# Mutating a minibinder against a bacterial response regulator

The site on this bacterial response regulator poses a mixed chemical problem. Alanine, isoleucine and proline offer nonpolar surface, but they lie among acidic side chains and histidines, so a binder must cover hydrophobic patches without stranding polar groups. All structures and binding changes here come from computer prediction rather than laboratory measurement.

Target: MERQAKILVVDDDPDIREAICAILEAHSHQVVTARDGEEGLDKLKEERPDLIILDLLMPRMDGFAVLKELQDPRRSKYGKIPVLILTSVKEDASRRRYELETGLELNVDDYVEKPIDPHTLVQRVEKLLEKRA

Starting binder, 82 residues: SEETKKFINKLRIILKYYAKHYPQSESTAINTFKYVLSILKKFMEKVDDEEKKKVKDSLKEIVKELFPDYLDLFEKLIKEEL

Here is the predicted structure of the unmutated complex.
């Protein structure tokens, strides 16, 4: 049984936001979007999505800053939702950078590198949604 | 129908993204076309024969526009998968 979910996509590239929206909606999910980390955090509070897809390289407030907010349990206002990283940054570089800047392990539920394979994206999203149910 | 038009537009958006961001080769075209055909199959279970033909014809036109060198490949795949 396929689960219909609300998914927040945070990415500054409008082509990526539009493509991911079309892919996930074709699989019966509701999509809300944000163009930077600050809007993403606002939408997390307002929309209370079931999953967030997060890019790391964005202007103003990047995805690393968003992750820092989400991983601080004493200051988190956003609840526990699955985080799927979708970015052009290599995973080992992201883990190294995050650990250096924060002293924390990068703790996300999945990591997918751009460019996106649509079948892989859908499989990874639905797997994370099943774990949360 | 309006639902069919919205579905066709979603397929256009997906195909346009991959035409723009991936080098066009036979292998990337096959992967993209097979994905698009997989979601087309699911949609076609919900519509009548007239709408099925409309969706297939519209999709062929989109592929002709975005992947002109691979239209014959797409038409072969649509016959094999559908």
């Amino acid at each position: 049984m396929e689960r219909q979910a609300k998914i927040l996509v945070v990415d500054d590239d409008p082509d990526i936001r539009e493509a991911i929206c079309a892919i996930l909606e074709a699989h019966s999910h509701q999509v809300v979007t944000a163009r930077d980390g600050e809007e993403g955090l606002d939408k997390l509070k307002e929309e209370r999505p079931d999953l967030i897809i997060l890019d790391l390289l964005m202007p103003r407030m990047d995805g690393f800053a968003v992750l820092k907010e989400l991983q601080d349990p004493r200051r988190s206002k956003y609840g526990k939702i699955p985080v799927l990283i979708l970015t052009s940054v290599k995973e080992d570089a992201s883990r190294r950078r995050y650990e250096l800047e924060t002293g924390l392990e990068l703790n996300v539920d999945d990591y997918v590198e751009k460019p996106i394979d649509p079948h892989t994206l859908v499989q990874r999203v639905e797997k994370l949604l099943e774990k949360r149910a | 129908s309006e639902e069919t038009k919205k579905f066709i537009n979603k397929l256009r958006i997906i195909l346009k993204y991959y035409a723009k961001h991936y080098p066009q080769s036979e292998s990337t075209a096959i992967n993209t076309f097979k994905y698009v055909l997989s979601i087309l199959k699911k949609f076609m279970e919900k519509v009548d024969d007239e709408e099925k033909k409309k969706v297939k014809d519209s999709l062929k036109e989109i592929v002709k526009e975005l992947f002109p060198d691979y239209l014959d490949l797409f038409e072969k795949l649509i016959k094999e998968e559908l």

Each design mutates the parent, meaning the best binder so far. The binder meets the target mainly through helices 1 and 2 and the loop between them.

## Design 1: K10N

Next to the parent, the K10N variant is predicted to bind equally well. In helix 1, lysine rests against target A22 and E25, while the shorter asparagine reaches only A22. The positive charge seems dispensable, and the parent stays.

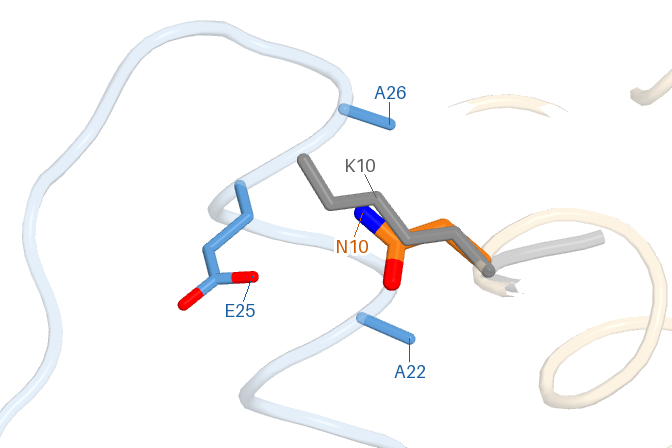
K10N beside target A22, E25 and A26, with the old side chain gray, the new one orange and target residues blue. The close-ups each come from a single predicted structure, whose polar contacts are dashed; only those that persist from model to model count as bonds in the text.

## Design 2: K10N+Y35F+S38G

With K10N+Y35F+S38G, the binder ends up with better predicted binding and becomes the parent. In helix 2, F35 gives up tyrosine's hydrogen bond to target H27 but lies against H27, P118 and H119. N10 now hydrogen-bonds to target E25, and position 38 makes no lasting contact before or after. Since K10N alone is neutral, the gain probably needs one or both helix 2 mutations.

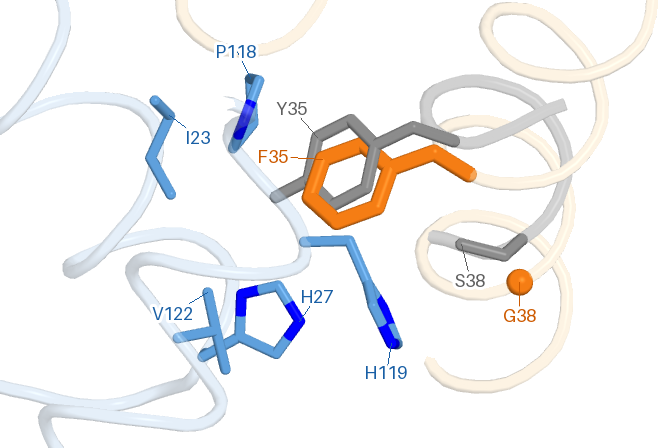
Y35F and S38G, with target I23, H27, P118, H119 and V122.

## Design 3: K6L+F35L

K6L+F35L pushes predicted binding sharply downward, and no reliable complex emerges. L6 cannot form lysine's salt bridge from helix 1 to target E25, and L35 lacks the flat ring that meets target H27, P118 and H119. Either loss could be responsible.

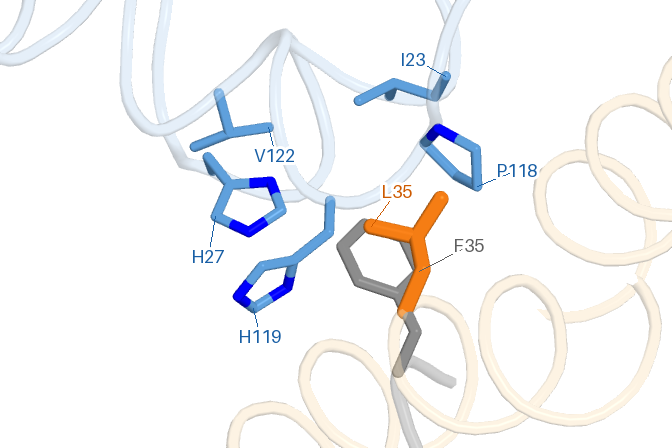
F35L, with target I23, H27, P118, H119 and V122.

## Design 4: N10M+I14F

N10M+I14F gives a much worse predicted binder, with no dependable placement on the target. Methionine cannot reproduce the hydrogen bond from N10 to target E25. Phenylalanine may also be too bulky where I14, in helix 1, fits against target A22 and I23.

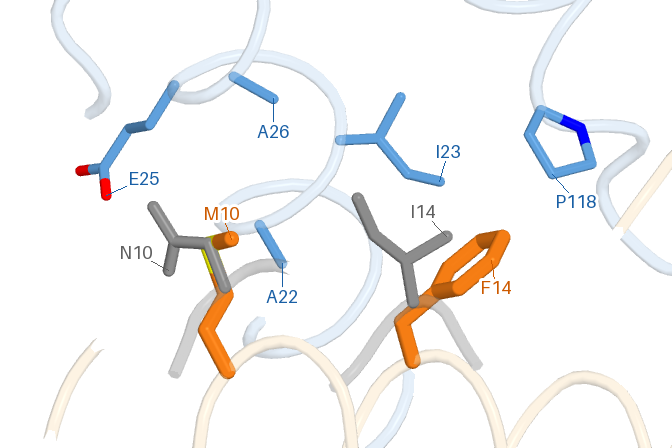
I14F and N10M, with target A22, I23, E25, A26 and P118.

## Design 5: K6R+I13Y

Carrying K6R+I13Y, the binder forms a far weaker modelled interaction than the parent, and its position is uncertain. Arginine preserves the charge facing target E25. Tyrosine is the larger change, putting a bulky ring where I13 of helix 1 meets target E18 and A22.

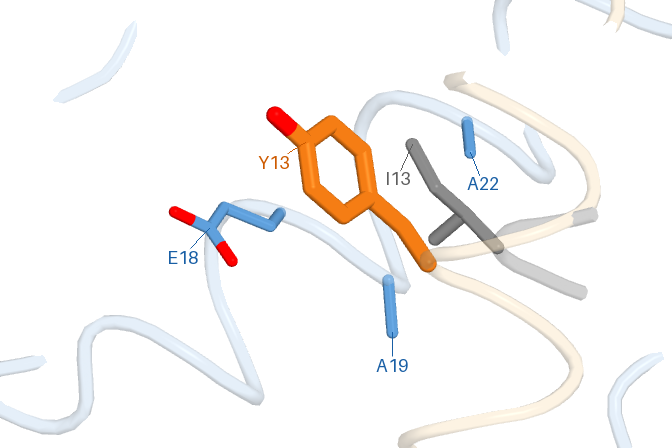
I13Y, with target E18, A19 and A22.

## Design 6: N10R+Y18H+F35H

The N10R+Y18H+F35H variant is expected to be much less able to bind, and yields no trustworthy complex. In the parent, binder Y18 of helix 1 hydrogen-bonds to target D117, and both Y18 and F35 touch target P118. Smaller, more polar histidines may cover that proline poorly, though arginine also replaces the asparagine bonded to target E25.

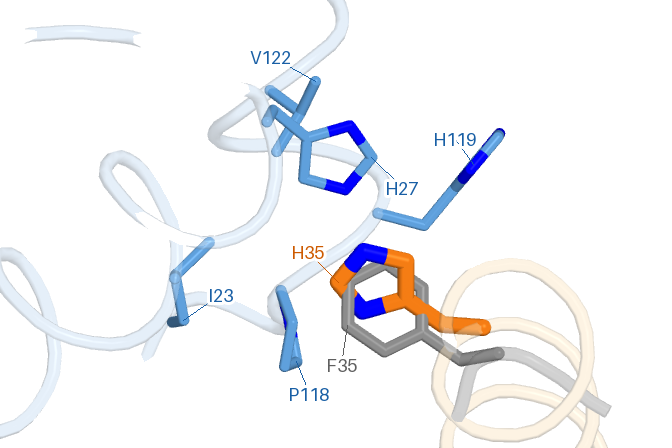
F35H, with target I23, H27, P118, H119 and V122.

## Design 7: I13V+Y17S

Compared with the parent, I13V+Y17S is predicted to bind far worse and has no well-defined position. Valine merely trims the side chain facing target E18 and A22. Serine removes a whole ring from helix 1, where Y17 contacts target A19 and P118 and hydrogen-bonds to the I116 backbone.

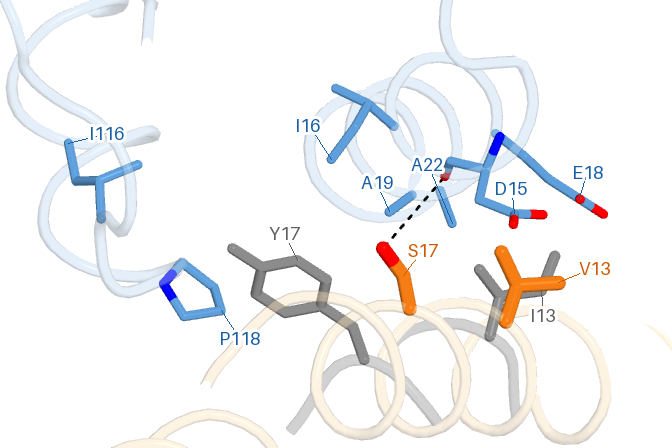
Y17S and I13V, with target D15, I16, E18, A19, A22, I116 and P118.

## Design 8: I14F+Y17L+Y18M

With I14F+Y17L+Y18M, predicted binding ends up far worse, and the complex is unresolved. Leucine and methionine are hydrophobic but cannot make the tyrosines' hydrogen bonds to the target I116 backbone and D117. I14F again adds bulk beside target A22 and I23, so the cause remains ambiguous.

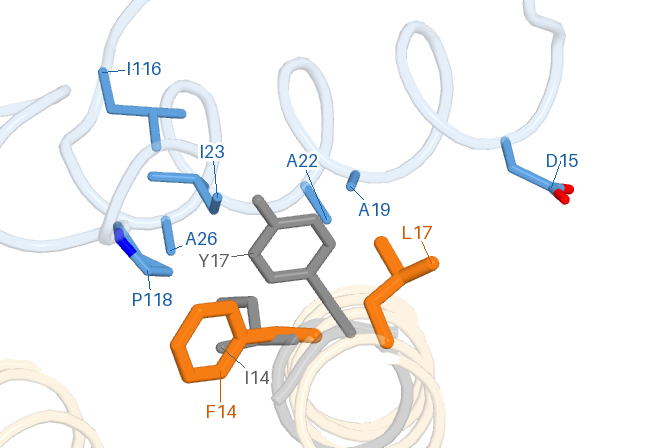
Y17L and I14F laid onto the parent's pose, with target D15, A19, A22, I23, A26, I116 and P118.

## Design 9: K6R+I78A

K6R+I78A moves predicted binding upward, and both mutations carry forward. R6 keeps the salt bridge to target E25, while position 78 in helix 4 has no steady target contact. Binder H21 gains a hydrogen bond to target D15, and binder Y18 takes over from Y17 in bonding to the target I116 backbone. Neither mutation can be credited alone, but tolerance of R6 implicates I13Y in design 5.

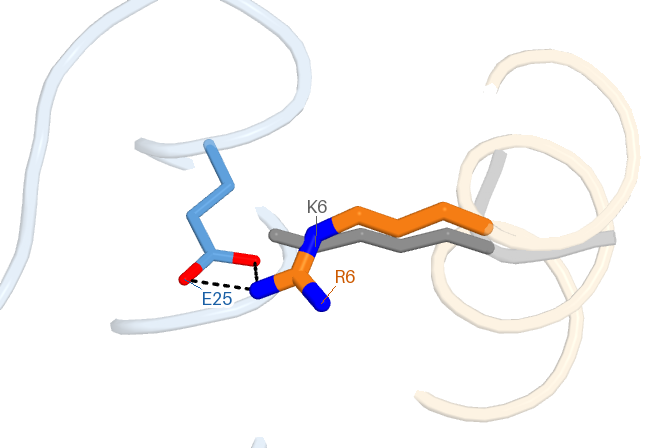
K6R, with target E25.

## Design 10: N10H+I14L+I39T

N10H+I14L+I39T makes a far worse predicted binder. H10 touches target A22 and E25 without asparagine's hydrogen bond, and L14 keeps target I23 but loses A22. In helix 2, I39 rests on target H27, whereas T39 only grazes A26. The interface appears to loosen along both helices.

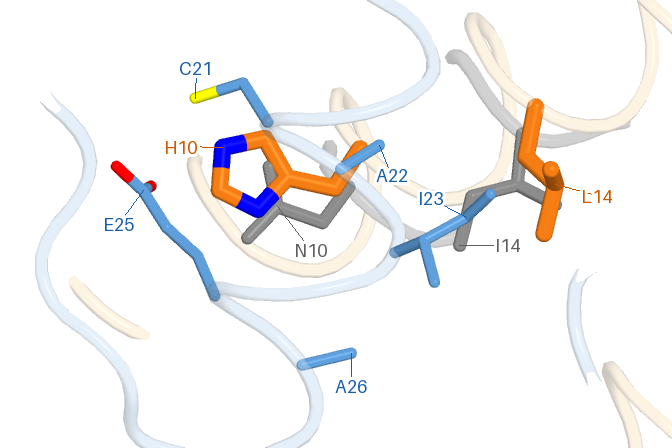
N10H and I14L, with target C21, A22, I23, E25 and A26.

## Design 11: N10D+N31G

With N10D+N31G, the computed interaction is much weaker than the parent's, and no credible complex forms. Aspartate puts a negative charge beside target E25, which probably repels it. Glycine removes the helix 2 side chain that hydrogen-bonds to target D117.

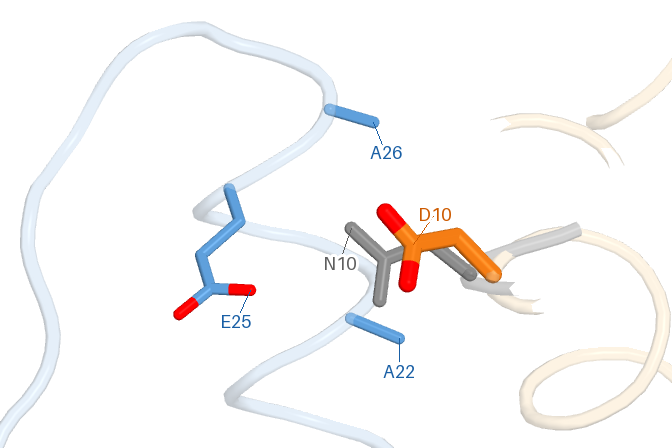
N10D, with target A22, E25 and A26.

## Design 12: N31L+F35W

N31L+F35W is expected to leave the binder far less able to bind. L31 scarcely reaches target D117 and loses the hydrogen bonds to D117 and H119. W35 hydrogen-bonds to target H27 and gains A26, but loses phenylalanine's contact with V122. The lost polar bonds or the larger ring could explain the drop.

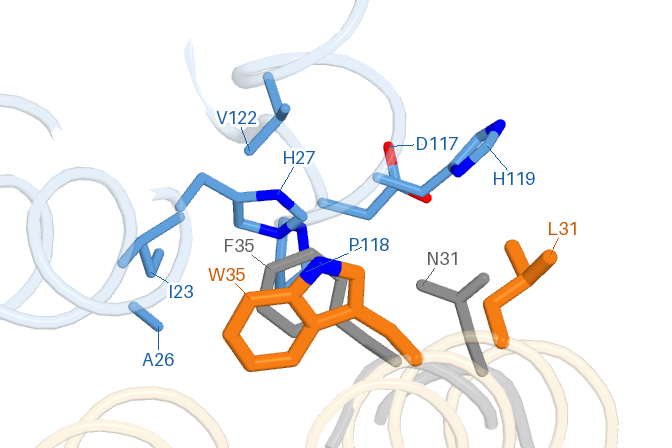
F35W and N31L, with target I23, A26, H27, D117, P118, H119 and V122.

## Design 13: Y17M

Against the parent, Y17M is predicted to bind far worse. Methionine still touches target I16 and A19 but no longer D15, and hydrogen bonds from binder N10 to target E25 and binder N31 to target H119 disappear. This single mutation suggests that tyrosine helps seat the whole interface in a way a flexible nonpolar chain cannot.

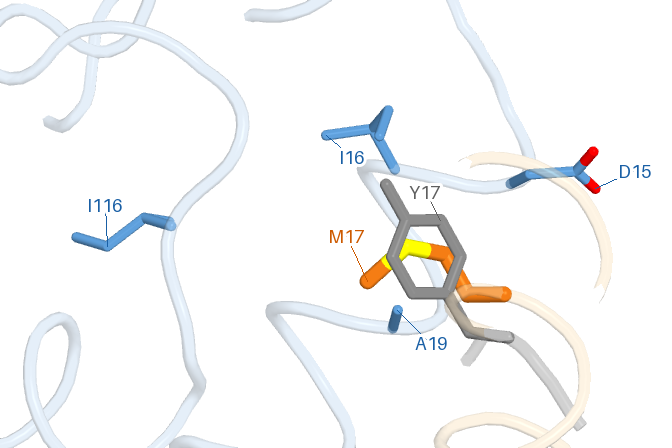
Y17M, with target D15, I16, A19 and I116.

## Design 14: F7M

As for F7M, predicted binding improves, and this design becomes the parent. F7 in helix 1 has no persistent target contact, whereas M7 settles against target A26, which binder I39 now also touches. Flexible methionine plausibly reaches this small nonpolar surface more easily than a rigid ring.

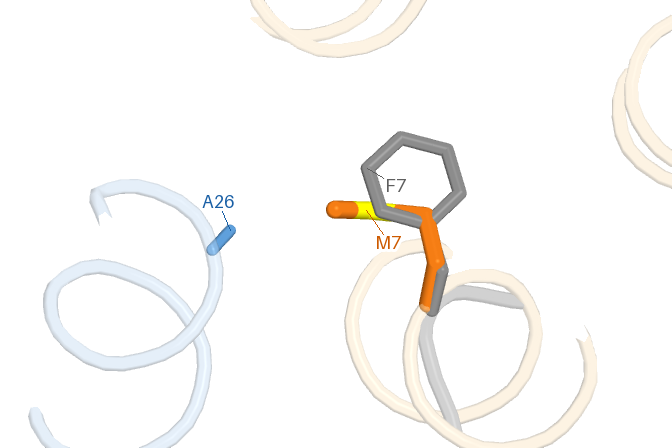
F7M, with target A26.

## Design 15: I13T+K76E

I13T+K76E pushes predicted binding downward. T13 retains the contacts with target E18 and A22, and position 76 in helix 4 stays off the interface. The contacts do not explain the decline, though a more polar residue 13 or added negative charge could contribute.

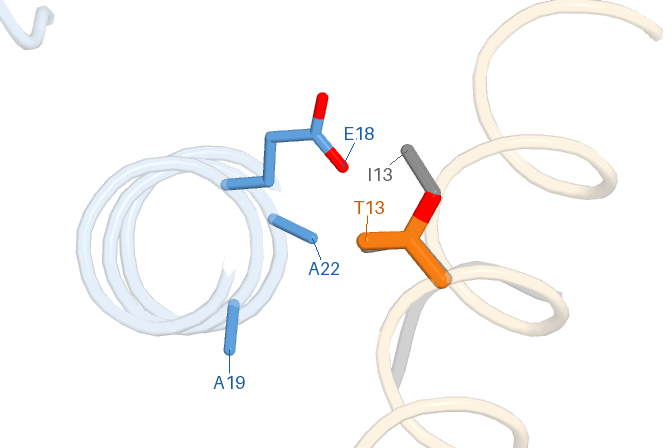
I13T, with target E18, A19 and A22.

## Design 16: I14E+N31D

I14E+N31D yields a much worse predicted binder that cannot be placed reliably. E14 brings a charge to nonpolar target A22 and I23. D31 sets a carboxylate beside target D117, where asparagine can donate a hydrogen bond. Both changes look chemically unfavorable.

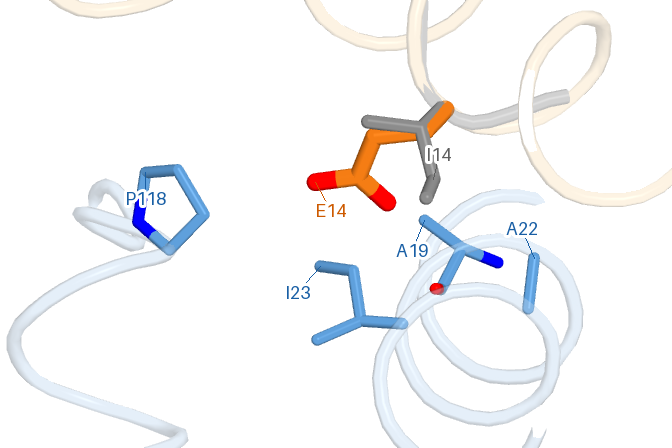
I14E laid onto the parent's pose, with target A19, A22, I23 and P118.

## Design 17: I13V+K34R

Carrying I13V+K34R, the binder roughly matches the parent in predicted binding, and the parent stays. V13 keeps target E18 and A22, and residue 34 in helix 2 only brushes target H119 either way. Tolerance of valine points to Y17S as the likelier problem in design 7.

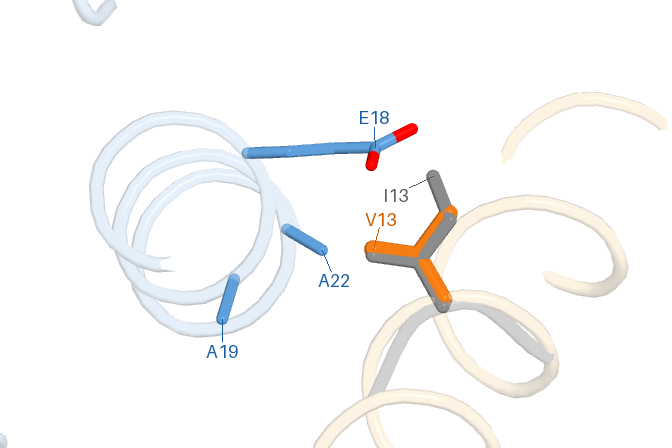
I13V, with target E18, A19 and A22.

## What the predictions favor

The best binder is design 14, which carries K6R+F7M+K10N+Y35F+S38G+I78A. It has a confidently modelled interface and is predicted to bind far better than the starting binder.

Final binder: SEETKRMINNLRIILKYYAKHYPQSESTAINTFKFVLGILKKFMEKVDDEEKKKVKDSLKEIVKELFPDYLDLFEKLAKEEL

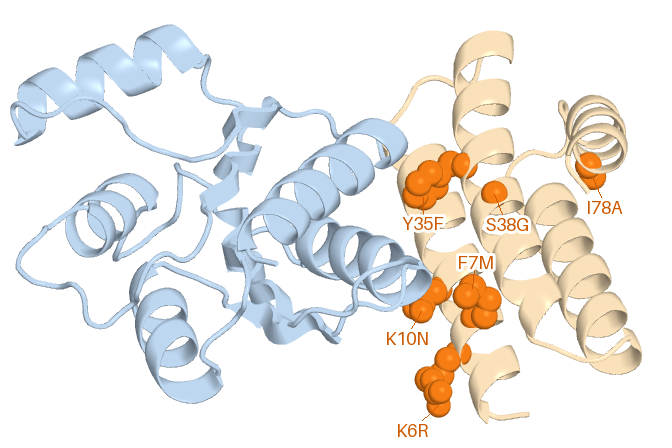
The final complex, with the target pale blue, the binder pale orange and side chains that differ from the start as orange spheres.

The predictions favor aliphatic side chains along the target helix bearing A22, I23 and A26: methionine at binder position 7, isoleucine or valine at 13, and isoleucine at 14 and 39. Binder Y17 covers target D15, I16 and A19, while binder F35 spans target I23, H27, P118, H119 and V122. The clearest single-mutation evidence supports M7 and Y17.

Polar groups complete the interface. Binder Y18 and Y22 hydrogen-bond to the target I116 backbone, and binder N31 to target D117 and H119. Binder K20 and H21 engage target D15, and binder K42 pairs with target E2.

The changes to avoid are loss of the tyrosine at binder position 17 and, less certainly because they occur only in combinations, large rings at 13 or 14, acidic residues at 10, 14 or 31, and replacement of Y18, N31 or F35.